Engineer: The target is the MutT protein from Sporolactobacillaceae, possibly a single domain of it.

Its sequence is: MIRVDVAYAIILDEKQEKILMVENNRGNHNEWSLPGGEREKGETLEEAVTREVQEETGLAVEVGDVFSVNETFLDEQTHALFITMWANITGGTQEIQRPEEILAIEWKSLEEADRLMPYFPNGISALIQKHSNAVYHFESKV

The starting design, a 78-residue helical minibinder, is: GIKEIVEELAEEGKELSEEELIAKVSERLEGMSDEELVEFLEEVSDLGDEELWAAAVAVVREEAPHVLAILMYRATVR

Computed backbone of the complex, before any changes:
């Protein structure tokens, strides 16, 4: 069984009306998502989110608690967790760092985000409205 | 292929109610594999037709909800 962890950042603007999203280049398809990607060997969730946000958007963030976890078996061989973490911008300049992979960085309305990310049951906006949050605590590495 | 099906549904959907479009989409998706359903959703997303997208998502959520998780993965992981 192959284990895959995908880490995402949920970043809201000051008014909590818009969410930062990236448009991913999938060859002949474009797909919007939260900034994020596969957690690498040896990384904590905080490290993965921080790295992915920097690599995709140029922004520095402080990673907070867990917003949500989606779990699935992608096929008979692969078990995936999608871990979305709250994050706040602390620095950097919003700029596409990897134009071969990221086509755009935009602040999307919550309504549009719900449409673009159907894999959140009842929409990501509903989870935001009810203040979805679980404590994230990193204990230690070796 | 899948793109042609998407374009046909988008054209047909111009005169359909939401309920009628959901039914039409359900008919056209019958028998598709997971890979074909993902490709269908990706093509609808590229088209930008909000009504067709809502219908497609509703059908997939009801009939093959795991495909939405596969879409989540493919959007961000190579």
């Amino acid at each position: 069984m192959i284990r895959v962890d995908v880490a995402y950042a949920i970043i809201l603007d000051e008014k909590q009306e818009k969410i930062l999203m990236v448009e991913n280049n999938r060859g002949n398809h474009n797909e919007w998502s939260l900034p994020g990607g596969e957690r690498e060997k040896g990384e904590t969730l905080e490290e993965a989110v921080t790295r992915e946000v920097q690599e995709e958007t140029g922004l520095a963030v402080e990673v907070g608690d867990v917003f949500s976890v989606n779990e699935t078996f992608l096929d008979e061989q692969t078990h995936a967790l999608f871990i979305t973490m709250w994050a706040n911008i602390t620095g950097g300049t919003q700029e596409i760092q990897r134009p071969e992979e990221i086509l755009a960085i935009e602040w999307k309305s919550l309504e549009e985000a719900d449409r673009l990310m159907p894999y959140f049951p009842n929409g990501i906006s509903a989870l935001i409205q009810k203040h979805s949050n679980a404590v994230y605590h990193f204990e230690s590495k070796v | 292929g899948i793109k042609e099906i998407v374009e046909e549904l988008a054209e047909e959907g111009k005169e359909l109610s939401e309920e009628e479009l959901i039914a039409k989409v359900s008919e056209r998706l019958e028998g598709m594999s997971d890979e074909e359903l993902v490709e269908f959703l990706e093509e609808v997303s590229d088209l930008g037709d909000e009504e067709l997208w809502a219908a497609a998502v509703a059908v997939v959520r009801e009939e093959a909800p795991h495909v939405l998780a596969i879409l989540m993965y493919r959007a961000t992981v190579r």

Where does it sit?

Analyst: Its last helix lies across target strands bearing V6, Y8 and F82, while earlier helices reach the target's H29, R115 and P118. Every structure and binding effect here is computed, not measured.

Engineer: Take A to E at position 75, in the binder's last helix. The alanine touches target E31, and its backbone hydrogen-bonds to N24 and R26. Would this variant lose grip?

Analyst: Yes, its predicted grip loosens. The glutamate rests against R26 and keeps that backbone bond, but loses N24 and E31 as the pose shifts. Repulsion from E31 may contribute.

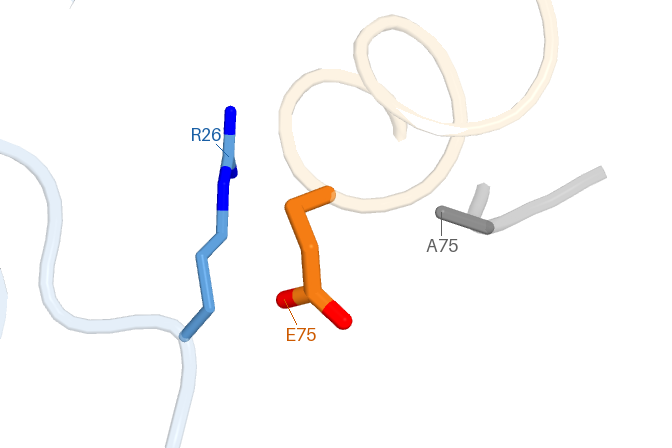
A to E at position 75 near target R26, with the old binder overlaid on the new pose, the old side chain gray, the new orange and target residues blue. Each close-up shows one of several predicted models, with close polar atoms joined by dashes; the text counts only contacts that most of the models share.

Engineer: Binder E42, in the third helix, touches target H29 and lies near the like-charged E31. What does E to M at position 42 do to affinity?

Analyst: Predicted affinity is about unchanged. Methionine contacts both H29 and E31, so the charge pairing apparently costs little.

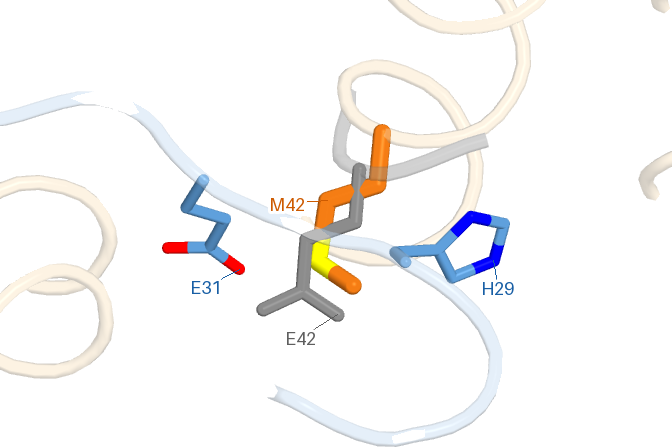
E to M at position 42, with target H29 and E31.

Engineer: Binder L71, in the last helix, only grazes target E31 and P118. Is L to A at position 71 an improvement?

Analyst: No, a predicted regression. Alanine makes no lasting contact, and binder M72 loses target N70. The leucine may help seat its neighbor.

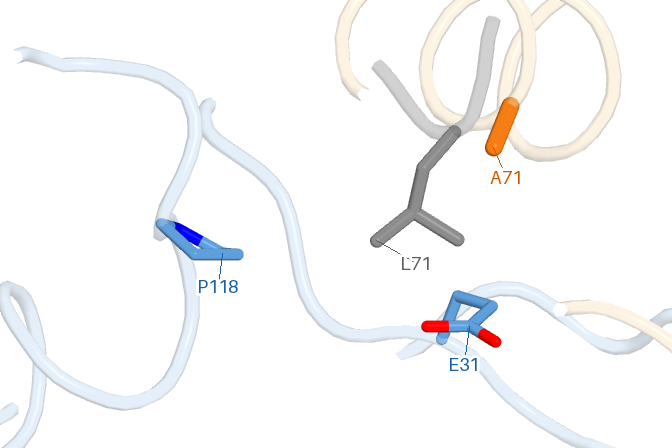
L to A at position 71, with target E31 and P118.

Engineer: The binder's terminal R78 lies near target R26, also positive. With R to H at position 78, is binding tightened or loosened?

Analyst: Seemingly neither, in the model. Histidine touches N24 and E101 and hydrogen-bonds to R26, while binder A75 loses its bond to R26, perhaps an even trade.

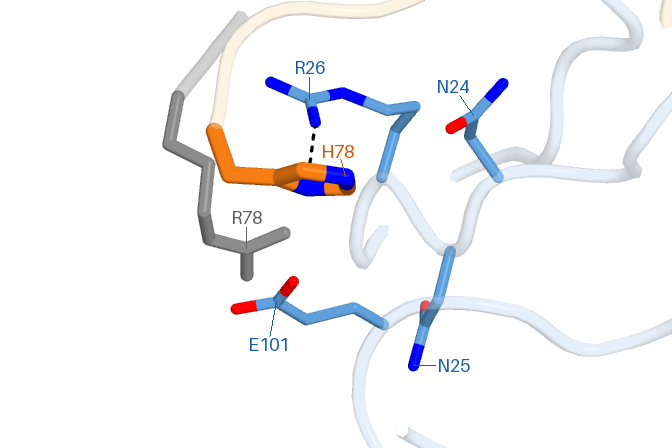
R to H at position 78, with target N24, N25, R26 and E101.

Engineer: Binder V57, in the fourth helix, rests on target P118. Would V to L at position 57 weaken the grip?

Analyst: Yes, it is predicted to. Leucine still meets P118, but binder W53 loses its hydrogen bond to the target's R115 backbone. The longer side chain may crowd that spot.

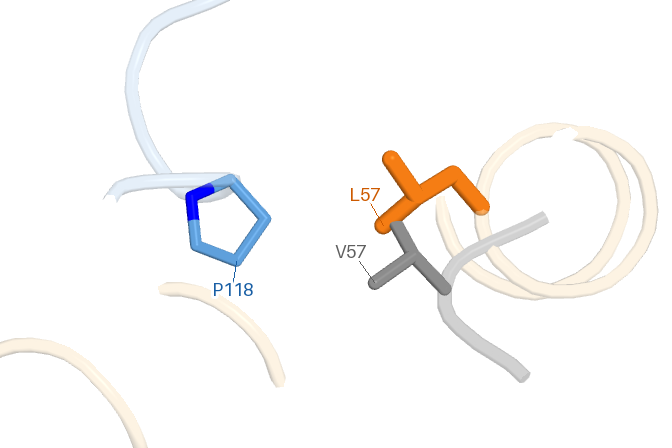
V to L at position 57, with target P118.

Engineer: Binder A69, in the last helix, touches target T72. Tell me what A to G at position 69 does to affinity.

Analyst: It raises predicted affinity, and this variant becomes the parent. Glycine just brushes T72, L74 and F82, and binder A75 loses its bond to R26. The contacts don't explain the gain, though removing the methyl might let the helix settle better.

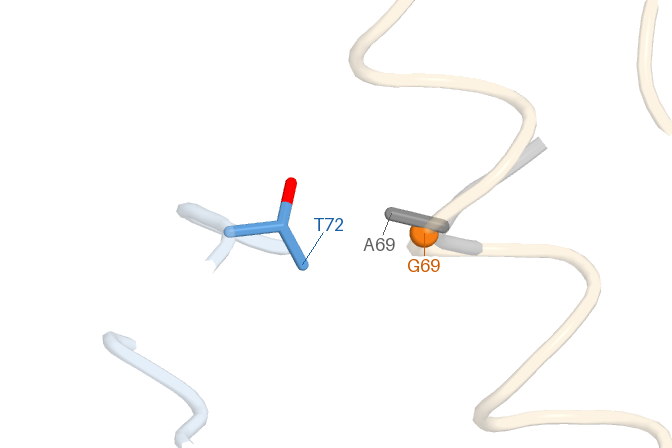
A to G at position 69, with target T72.

Engineer: In this parent, binder E42 touches and hydrogen-bonds to target H29, still near E31. Does E to K at position 42 improve binding?

Analyst: No, modelled binding regresses. Lysine forms a salt bridge with E31 and still touches H29, but without the hydrogen bond. Methionine lacks that bond too and is tolerated in the earlier parent, so the cause is unclear.

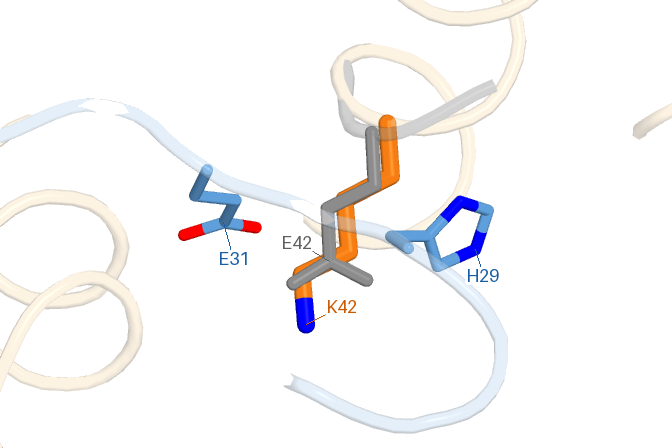
E to K at position 42, with target H29 and E31.

Engineer: Binder E50, in the fourth helix, leans on target R115 and forms a salt bridge with it. Does E to D at position 50 tighten or loosen binding?

Analyst: Neither, by the prediction. The shorter aspartate keeps the bridge and gives up the packing, which seems dispensable.

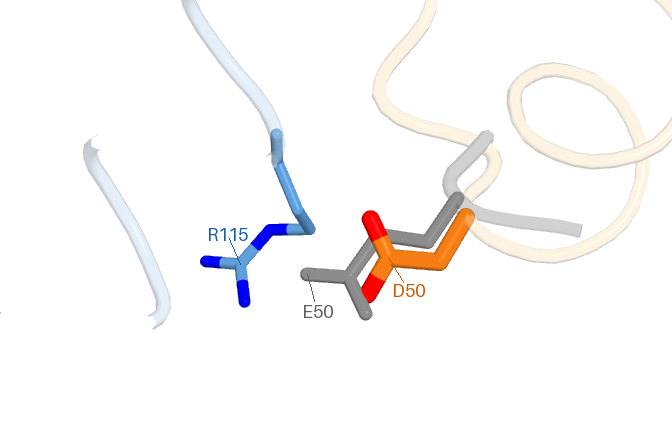
E to D at position 50, with target R115.

Engineer: Binder L68, in the last helix, sits against target Y119. Would L to V at position 68 cost any grip?

Analyst: Yes, the predicted loss is large. Valine still touches Y119, so the contacts alone don't account for it. Being shorter and less suited to helices, it may fit poorly.

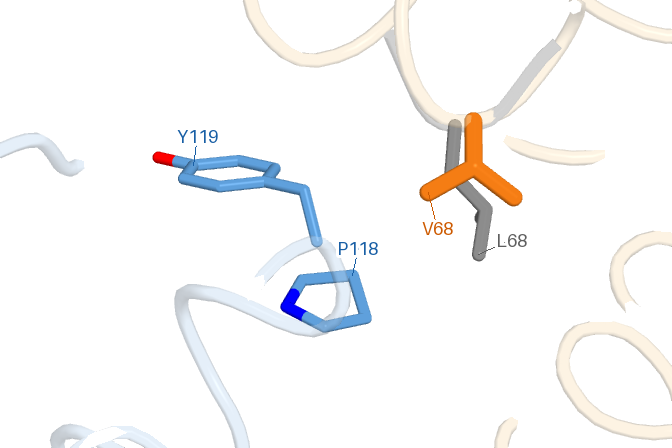
L to V at position 68, with target P118 and Y119.

Engineer: Back to binder V57, on target P118. How does V to T at position 57 affect affinity?

Analyst: It leaves computed affinity about the same. Threonine keeps the P118 contact, probably because it has nearly valine's shape.

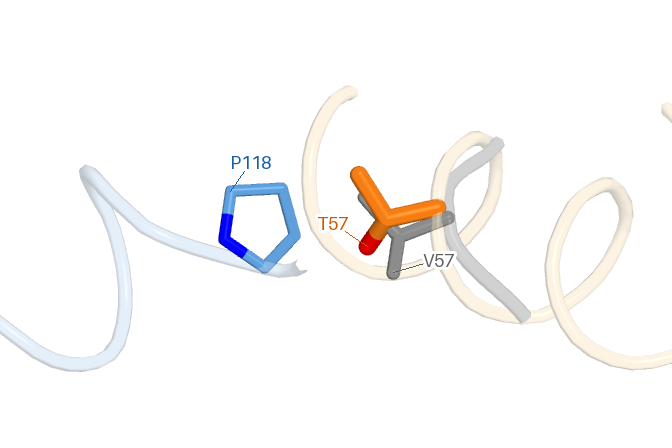
V to T at position 57, with target P118.

Engineer: Is V to W at position 57, at that same P118 contact, an improvement?

Analyst: No, a predicted regression. Tryptophan touches P118, but binder D46 loses packing against target H29. As with leucine, W53 loses its bond to R115, which suggests limited room.

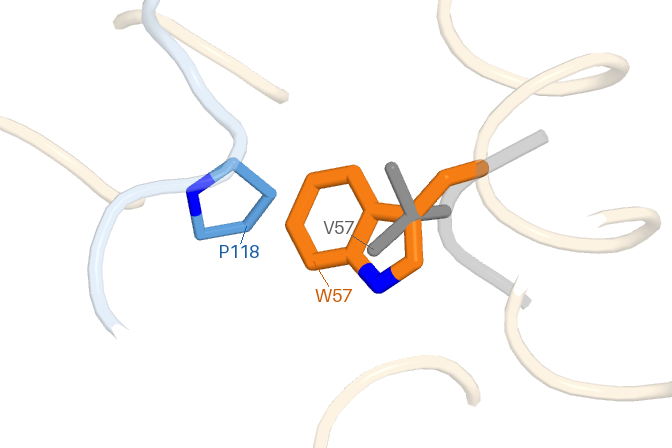
V to W at position 57, with target P118.

Engineer: With E to H at position 42, replacing the glutamate bonded to target H29, is binding tighter or looser?

Analyst: Neither, as modelled. Histidine touches H29 and E31 and hydrogen-bonds to E31, while binder D46 loses packing against H29. Those changes may cancel.

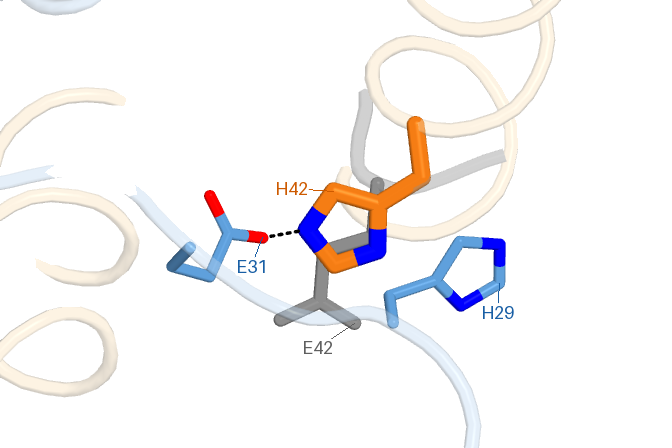
E to H at position 42, with target H29 and E31.

Engineer: E to Q at position 50 removes the charge paired with target R115. Would the variant lose grip?

Analyst: No, its expected grip holds about steady. Glutamine lies against R115 without a salt bridge, so the bridge apparently adds little.

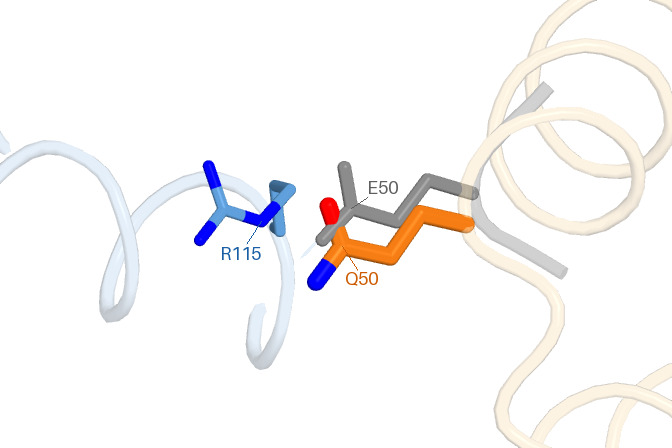
E to Q at position 50, with target R115.

Engineer: Binder A75 now touches target E31, with a backbone bond to N24. What does A to S at position 75 do to affinity?

Analyst: Predicted affinity stays about level. Serine keeps both contacts, and its hydroxyl seems to find no partner.

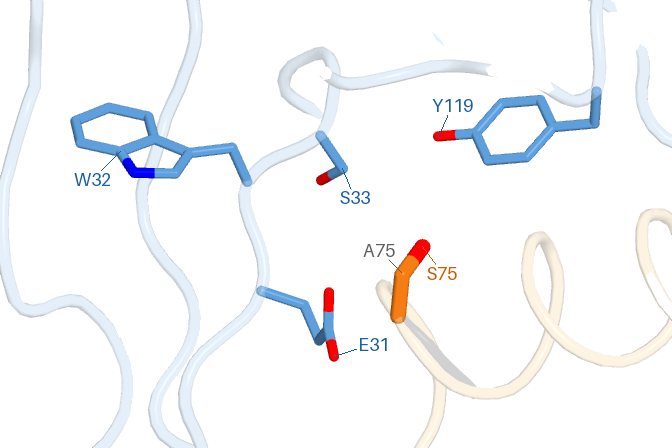
A to S at position 75, with target E31, W32, S33 and Y119.

Engineer: Does A to W at position 75, from those same N24 and E31 contacts, improve binding?

Analyst: Yes, a predicted improvement, and this becomes the parent. Tryptophan keeps both and also reaches target P118 and Y119. Its broad ring probably covers nonpolar surface that alanine and serine cannot.

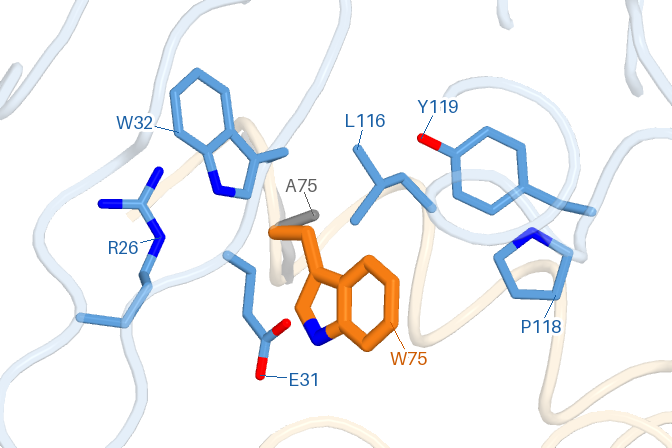
A to W at position 75, with target R26, E31, W32, L116, P118 and Y119.

Engineer: Binder S45, in the third helix, has only a glancing contact with target E31. With S to E at position 45, is binding tightened or loosened?

Analyst: Tightened, the prediction suggests, so this swap joins the parent. Yet the glutamate sits near the like-charged E31, and binder E50 loses contact with R115. The contacts offer no explanation, though glutamate does favor helices more than serine.

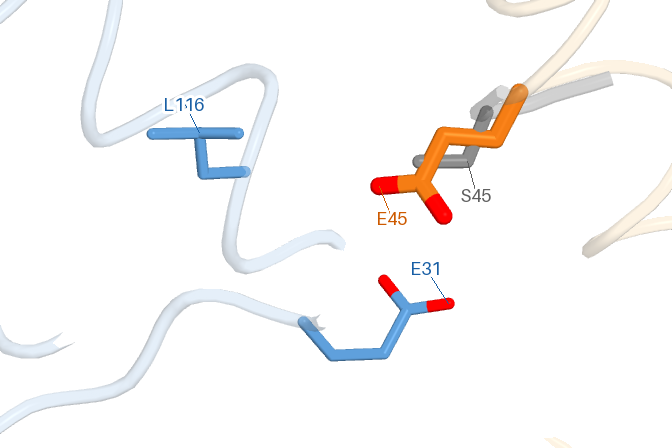
S to E at position 45, with target E31 and L116.

Engineer: Would L to Y at position 68, replacing the leucine against target Y119, loosen the grip?

Analyst: Yes, sharply, in the model. Tyrosine meets P118 instead and the pose shifts. Binder D46 loses its hydrogen bond to target H29, while E45 bonds to N28 and H29. Together with valine, this suggests a space closely matched to leucine.

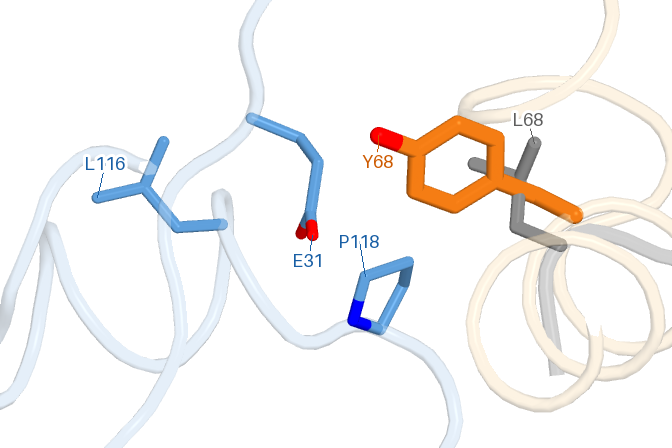
L to Y at position 68, with the old binder overlaid on the new pose, near target E31, L116 and P118.

Engineer: Binder E43, in the third helix, hardly reaches target H29. Tell me what E to P at position 43 does to affinity.

Analyst: It lowers predicted affinity greatly. The contact remains just as faint, so the likely cause is proline, which lacks a backbone NH, disrupting the helix.

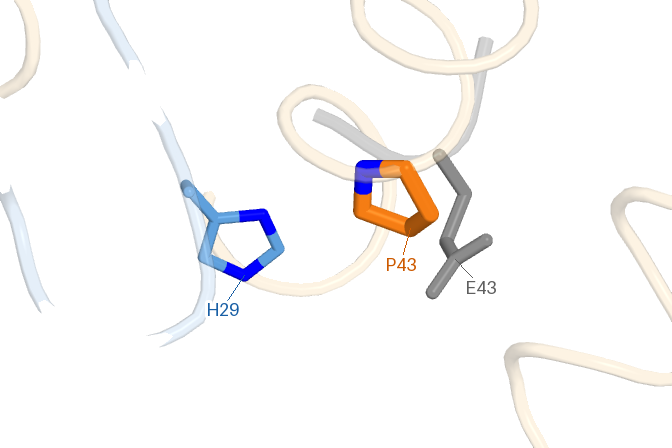
E to P at position 43, with target H29.

Engineer: Which design comes out best?

Analyst: The one combining A to G at position 69, A to W at position 75 and S to E at position 45. It is predicted to bind far better than the start, with a confidently modelled interface.

Its sequence is: GIKEIVEELAEEGKELSEEELIAKVSERLEGMSDEELVEFLEEVEDLGDEELWAAAVAVVREEAPHVLGILMYRWTVR

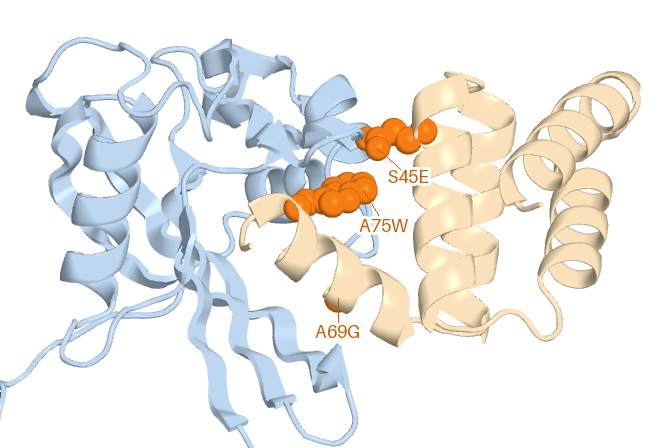
The final complex, target pale blue and binder pale orange, with side chains that differ from the start as orange spheres.

Engineer: So what does this target want from a binder?

Analyst: The predictions favor a last helix with large, mostly nonpolar contacts: M72 against target Y8, N70, F82 and Y119, and Y73 against V6, L74 and F82. Binder T76 hydrogen-bonds to Y8, while W53 and R61 bond to the target backbone at R115 and P118, and D46 to H29. None of those binder residues is swapped here, so their roles rest on the modelled structure.

The swaps favor tryptophan at binder position 75, leucine at 68 and 71, glycine at 69, glutamate at 45 and a compact valine or threonine at 57. Positions 42, 50 and 78 tolerate some change, and salt bridges at 42 and 50 bring no evident benefit. The predictions argue against bulk at 57, valine or tyrosine at 68, alanine at 71, glutamate at 75, lysine at 42 and proline at 43.